Target, a polymerase nucleotidyl transferase domain-containing protein from Prevotella: MTTRMKHTDVFSSIRNVAMKLKPENGKIILFGSQARGDAHENSDWDILVLLDKDKIEVIDHDKFTYPFWELGWEINAMIHPIVYTSKEWSTLSHTSFRDNVELYGIVLC

Starting binder, a 122-residue nanobody (VHH): EVQLVESGGRLVRTGGSLRLSCAASGFSISTYAMGWFRQAPGKEREVVAAIYKDGGRTWHADSVKGRFTISRDNAKNTVYLQMNSLKPEDTAVYYCAAARDPTRLKFGADYWGQGTQVTVSS

In silico complex, binder last:
Amino acid sequence: MTTRMKHTDVFSSIRNVAMKLKPENGKIILFGSQARGDAHENSDWDILVLLDKDKIEVIDHDKFTYPFWELGWEINAMIHPIVYTSKEWSTLSHTSFRDNVELYGIVLC
Amino acid sequence: EVQLVESGGRLVRTGGSLRLSCAASGFSISTYAMGWFRQAPGKEREVVAAIYKDGGRTWHADSVKGRFTISRDNAKNTVYLQMNSLKPEDTAVYYCAAARDPTRLKFGADYWGQGTQVTVSS
Repeated sequence: MTTRMKHTDVFSSIRNVAMKLKPENGKIILFGSQARGDAHENSDWDILVLLDKDKIEVIDHDKFTYPFWELGWEINAMIHPIVYTSKEWSTLSHTSFRDNVELYGIVLC
Repeated sequence: EVQLVESGGRLVRTGGSLRLSCAASGFSISTYAMGWFRQAPGKEREVVAAIYKDGGRTWHADSVKGRFTISRDNAKNTVYLQMNSLKPEDTAVYYCAAARDPTRLKFGADYWGQGTQVTVSS
């Protein structure tokens, strides 16, 4: 019987997916409580995908979200991907979301 | 009032086929990710298949790929699981679930059904 997956094993699994996806002109960043180090047992793994383009197309969103959702189902972790453009990111100043990512985020690729 | 009601579970022989239905009321499945899960005696509940809201992307666990197919009919507000080439290890209670956020489908789904028993005899 497999014990609960450890934080480092989940992190490694997420990083492996991120590296496989590796956006050509972008970043994939772990943020939130898992990046800060104050997560509890059932905390989400918050993943930000930043793409260097003006507009997210449906195919871009799907490409960068489905693998993370499906990984979460396979390894019993709540993995929450969100996709932003660099332009959208620049407009999020003064939000706790952006502050959190800038202060504690861990670049995965 | 929201409900998910599974049906179609029964005893079948190894190699047989079965189609499960999950009828939803009180909400539209068209805006939800839907999933089929199973729990065998003494085992943890596992995700079997999922279908996303946007018209057709599906995902199937490796243990059922090529044998099971999730589908939906938004007009009937119903999700299906077609199960072919059934094996004794497929014996379980099968549940459907709905979540607006696919992140939450397994651990925090908005709605769960009561389950339907599938038994596969050798």

The site centred on a target helix carrying Y66, W69, E70 and W73, followed by a loop (N76, A77) and a strand (M78 to H80). The binder's CDR2 lay against the helix, while CDR3 reached across to the loop, the strand and target D44. Binder V47, A50, Y52, W59 and L105 surrounded target W73.

All structures and changes in binding described here were computed, and none was measured. Numbering runs sequentially along each chain rather than by an antibody scheme. The template is the best design at each point, initially the starting nanobody.

## Variant 1: P102I/F107R

P102I/F107R, both in CDR3, had a strongly negative predicted effect. Binder P102 had rested on target W69 and made a backbone hydrogen bond to W73, while F107 had covered target N76, A77 and M78. The variant could not be placed reliably. Losing proline's rigidity or adding a charge might have been responsible, but the pairing left this open.

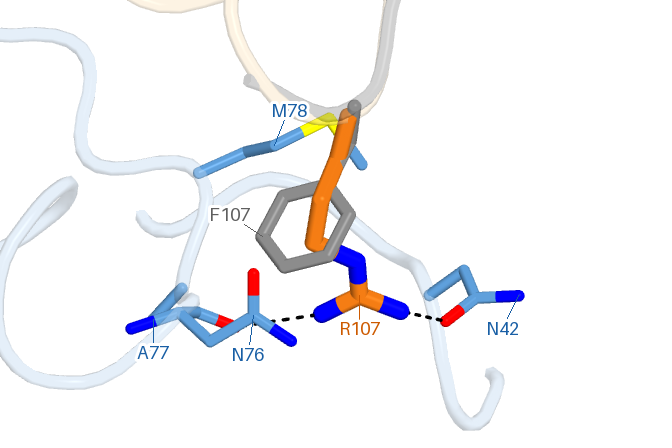
Binder F107R near target N42, N76, A77 and M78, with the old side chain gray, the new one orange and target residues blue. Here and below, any dashes link polar atoms that lie close in one sampled model; a bond that most other predictions lack is treated as absent in the text.

## Variant 2: K53R

With K53R in CDR2, the modelled interaction got weaker. Binder K53 had made no lasting contact with the target, yet the arginine variant had an uncertain binding position. The charge was unchanged, and the contacts did not explain the loss.

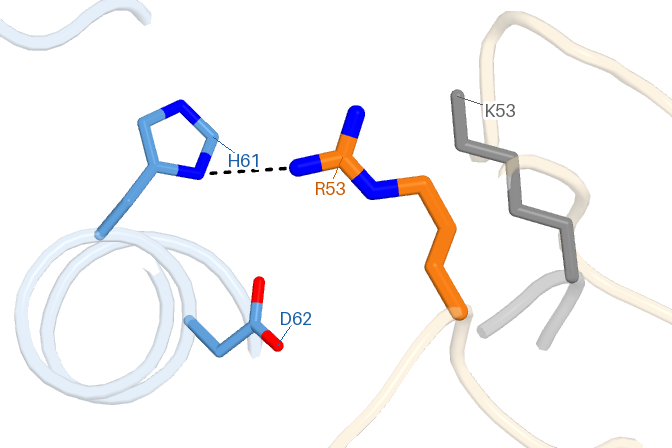
Binder K53R with target H61 and D62.

## Variant 3: R57F

R57F made the nanobody much less likely to bind, by the model. In CDR2, R57 had lain against target Y66 and formed a salt bridge with E70. Phenylalanine could in principle stack on tyrosine but cannot pair with a carboxylate, and no dependable complex emerged.

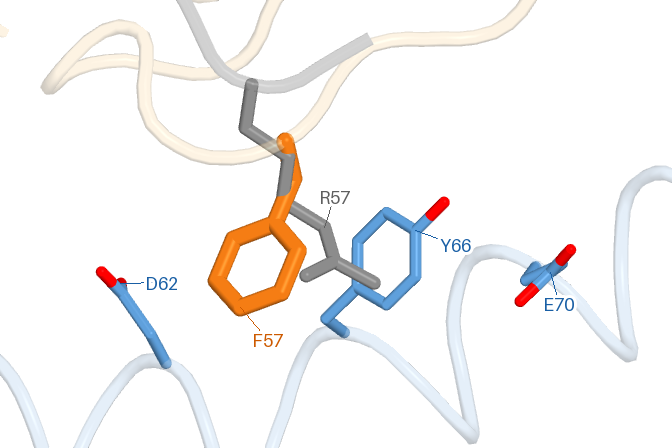
Binder R57F with target D62, Y66 and E70.

## Variant 4: R57Y

The predicted effect of R57Y was strongly negative. The binder's placement again became uncertain. Tyrosine adds a hydrogen-bonding hydroxyl to the ring, but this apparently could not replace arginine's charge beside target E70.

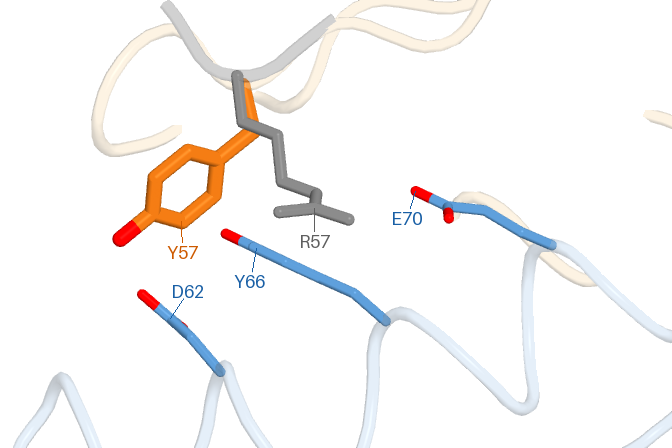
Binder R57Y, laid onto the template's pose, with target D62, Y66 and E70.

## Variant 5: Y52F/R57K

Y52F/R57K weakened the modelled interaction. Binder Y52, in CDR2, had touched target Y66, W69 and W73 and hydrogen-bonded to E70; F52 kept only Y66 and W73. K57 touched target E70 without a salt bridge and left Y66. Binder W59 also lost E70 and T103 lost its hydrogen bond to target W69, although K106 gained packing and a hydrogen bond at target W73. Losing both polar links to E70 was a plausible cause, not assignable to either mutation alone.

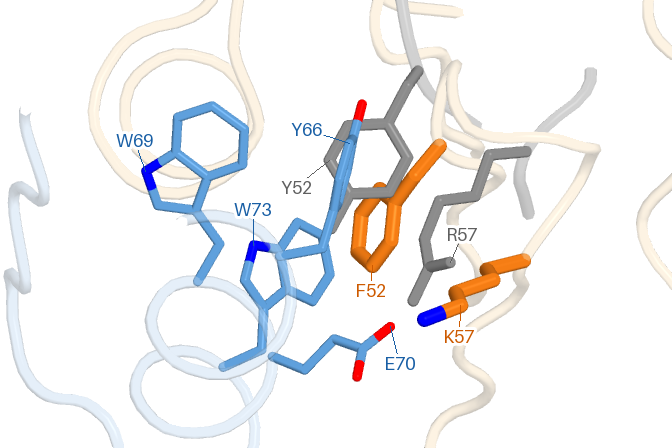
Binder Y52F/R57K with target Y66, W69, E70 and W73.

## Variant 6: A50I

After A50I, predicted binding was far weaker. This CDR2 alanine had set its methyl group against target W73, among several other binder side chains. The variant found no convincing arrangement, suggesting that there was too little room for a branched isoleucine.

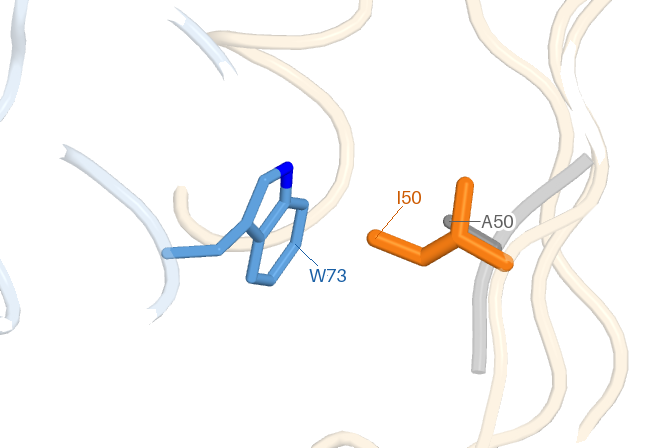
Binder A50I with target W73.

## Variant 7: R57I

R57I left the design far less likely to bind, by the model. No reliable complex remained. Isoleucine offered hydrophobic surface for target Y66, but presumably lacked the reach and charge that had suited E70.

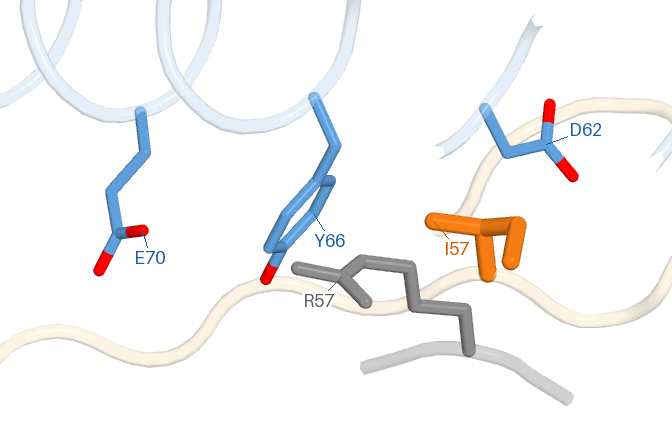
Binder R57I with target D62, Y66 and E70.

## Variant 8: Y52F/P102A

For Y52F/P102A, the predicted effect was large and negative. The pair removed the hydroxyl that had bonded to target E70 and the proline ring that had rested on target W69. Alanine may also have loosened CDR3, but without a trustworthy structure or single mutations, the causes could not be separated.

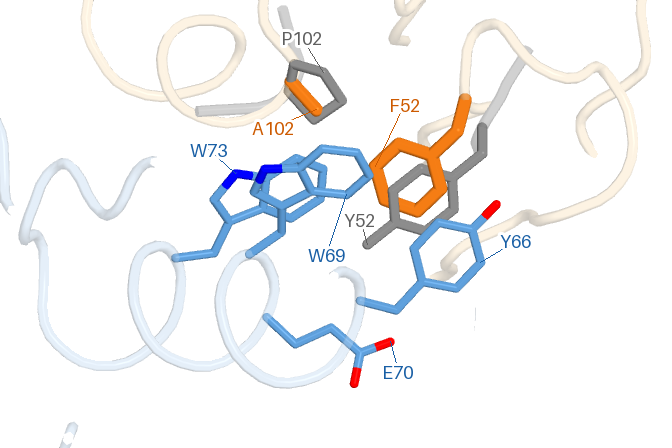
Binder Y52F/P102A with target Y66, W69, E70 and W73.

## Variant 9: Y52F/T103S

The modelled interaction got weaker with Y52F/T103S. Binder F52 retained all three aromatic neighbours but lost the hydrogen bond to target E70. In CDR3, S103 preserved threonine's hydrogen bonds to target W69 and the I79 backbone and still touched H80, but no longer packed against M78 or I79. The missing tyrosine hydroxyl, the missing threonine methyl or both could have accounted for the decline.

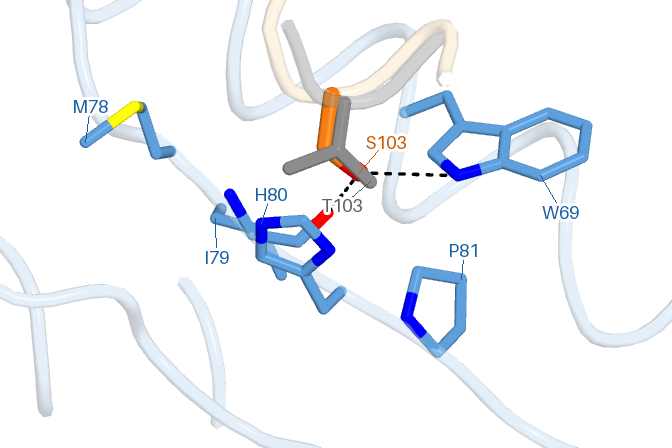
Binder T103S with target W69, M78, I79, H80 and P81.

## Variant 10: T103L

T103L sharply weakened predicted binding. Binder T103 had linked the target's helix and strand through hydrogen bonds to W69 and I79. Leucine is larger and has no hydroxyl, so crowding and lost bonds probably explained why the variant had no well-defined position.

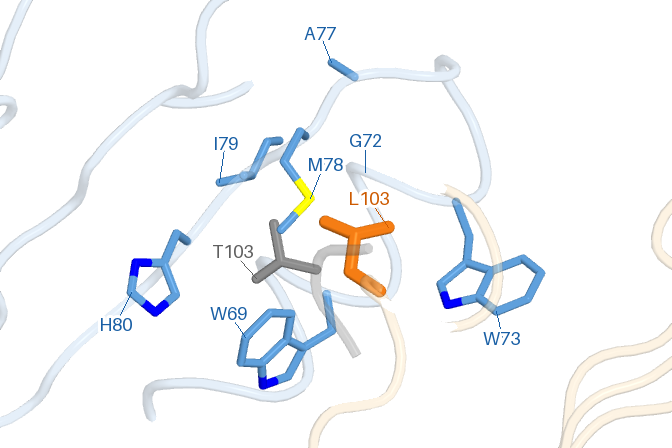
Binder T103L with target W69, G72, W73 and A77 to H80.

## Variant 11: R57S

By the model, R57S was much less likely to bind. Its placement was unreliable, with the long arginine that had spanned target Y66 and E70 gone. Aromatic, aliphatic and small polar replacements had now all fared badly, pointing to a need for length together with positive charge.

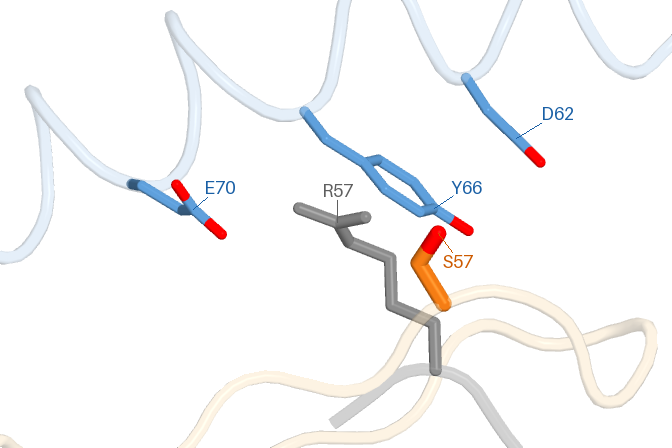
Binder R57S with target D62, Y66 and E70.

## Variant 12: W59H/K106H

W59H/K106H had a positive predicted effect. In CDR2, H59 kept tryptophan's contacts with target E70 and W73 and added packing and a hydrogen bond at E74. In CDR3, H106 hydrogen-bonded to target N76 as lysine had, but also packed against it and bonded to the W73 backbone. Binder V47 reached target E74 and F107 reached target R4, while binder R104 lost its salt bridge to target D44.

Histidine's compact ring can pack and hydrogen-bond at once, which may have suited these polar edges of the site. Both mutations were carried into the new template.

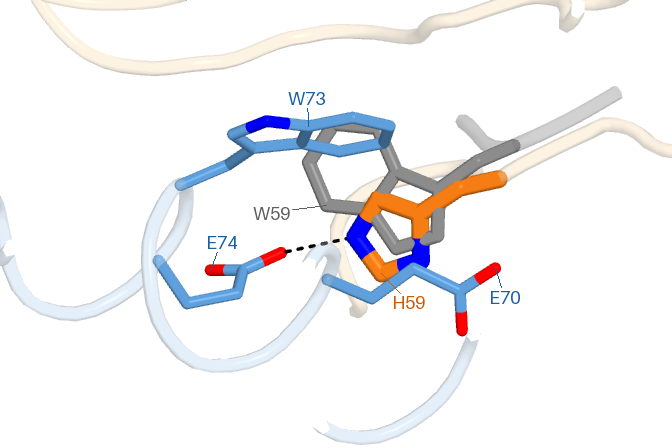
Binder W59H with target E70, W73 and E74.

## Variant 13: H59W

The reversion H59W left predicted binding about the same. Tryptophan touched target E70, W73 and E74 without histidine's hydrogen bond. Binder D62 gained packing and a backbone hydrogen bond to target E74, though this brought two negative charges close. Binder V47 lost E74, and H106 lost its bond to the target W73 backbone.

This variant differed from the start only by K106H, so that mutation probably supplied most of the preceding gain. The template kept H59.

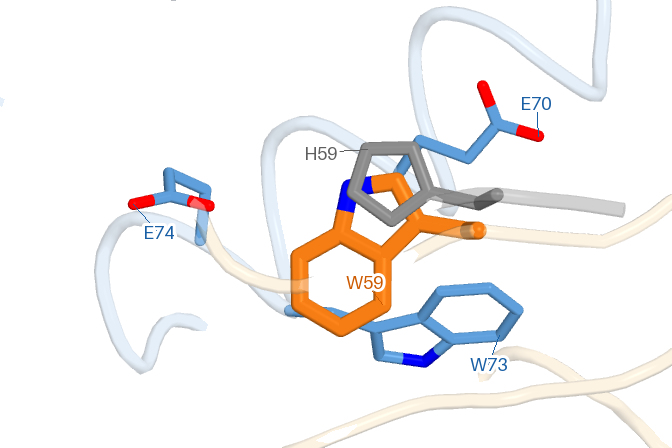
Binder H59W with target E70, W73 and E74.

## Variant 14: F107R

With F107R alone, the modelled interaction got much stronger. Binder F107 had leaned on target R4 and N76; R107 instead hydrogen-bonded to target N42, despite lying near the like charge of R4. Binder R104 regained its salt bridge to target D44, while H106 packed against target G72 and bonded to its backbone in place of W73's.

The gain may therefore have come from a better fit across CDR3. The same mutation had fared badly in variant 1, where its neighbours included I102 and K106. R107 joined the template.

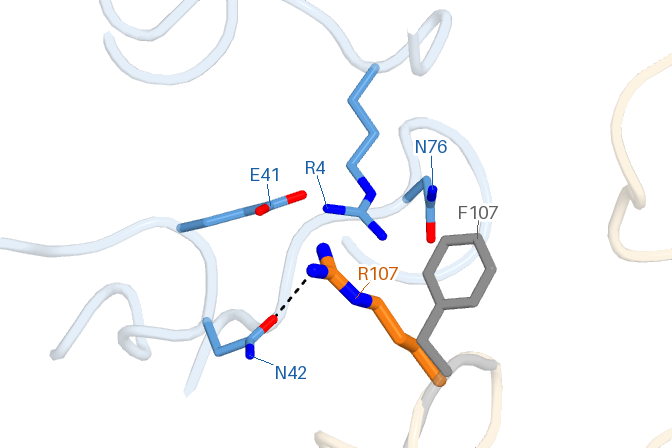
Binder F107R with target R4, E41, N42 and N76.

## Variant 15: H106K

Restoring lysine with H106K had a strongly negative predicted effect. In the template, H106 had hydrogen-bonded to the backbones of target G72 and A77 and nestled against G72, W73, N76 and M78. The variant gave no credible complex, perhaps because a flexible lysine could not reproduce the ring's fit. Lysine had been tolerated beside F107 at the start, so adjacent positive charges at 106 and 107, also present in variant 1, may have contributed.

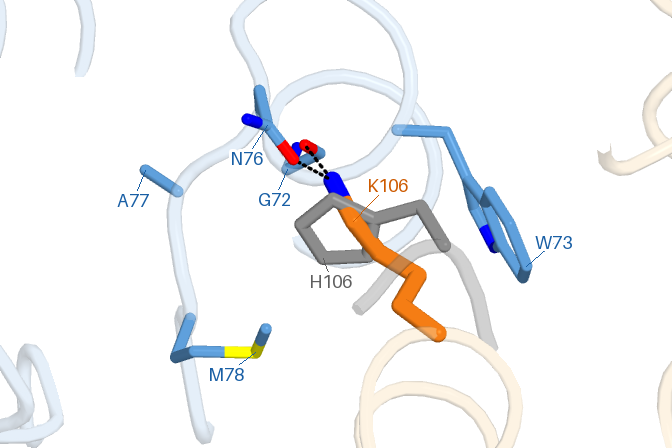
Binder H106K with target G72, W73, N76, A77 and M78.

## Variant 16: Y52L/R104E

Y52L/R104E made binding less likely, by the model. Binder L52 still touched target Y66, W69 and W73 but lost both packing and the hydrogen bond at E70, and binder R57 lost its salt bridge there too. E104 gave up the salt bridge to target D44 and lay against M78. Poorer pairing with these two target acids was the likely cost, though neither mutation was isolated.

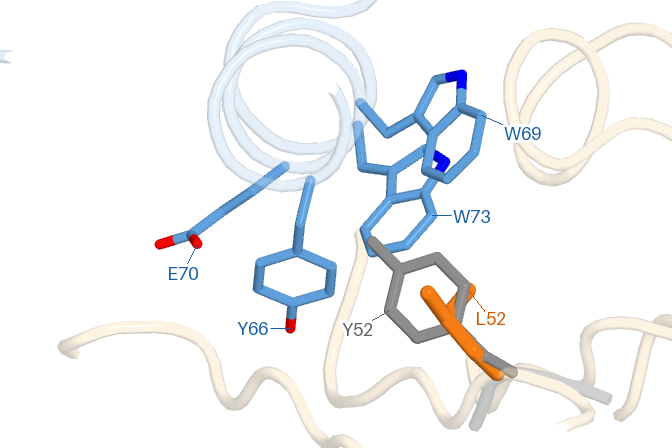
Binder Y52L with target Y66, W69, E70 and W73.

## Final design and what the target favors

The best design was variant 14, carrying W59H/K106H/F107R. It was predicted to bind far better than the start, with a confidently modelled interface.

Final sequence: EVQLVESGGRLVRTGGSLRLSCAASGFSISTYAMGWFRQAPGKEREVVAAIYKDGGRTHHADSVKGRFTISRDNAKNTVYLQMNSLKPEDTAVYYCAAARDPTRLHRGADYWGQGTQVTVSS

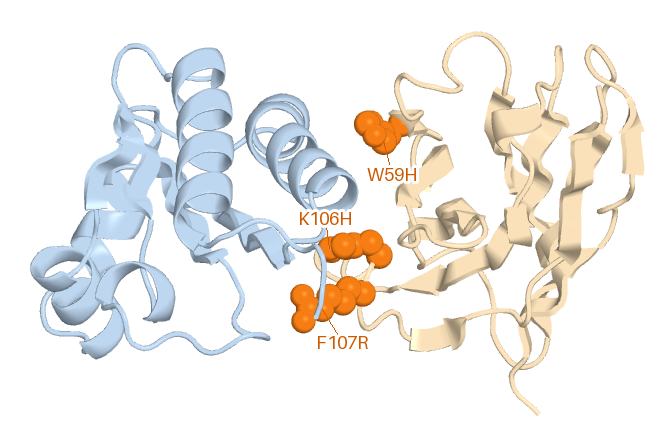
The whole final complex, target pale blue and binder pale orange, with side chains that differ from the start as orange spheres.

Against the target helix, the predictions favored aromatic packing together with polar partners for E70: tyrosine at binder position 52 and arginine at 57. Beside target W73, they preferred a small alanine at binder 50 and accepted either histidine or tryptophan at 59. Binder V47 and L105 also touched W73 but were never varied.

In CDR3, they favored threonine at 103 to bridge helix and strand, histidine at 106 to pack and bond to the target backbone, and, alongside that histidine, arginine at 107 to reach target N42. Binder P102 on target W69 and binder R104 opposite target D44 seemed worth keeping, although both were changed only in double mutants.

The predictions argued against neutral residues at binder 57, bulky aliphatic ones at 50 or 103, arginine at 53, and lysine at 106 next to R107. Every variant lacking the Y52 hydroxyl also had weaker predicted binding, though each carried a second mutation.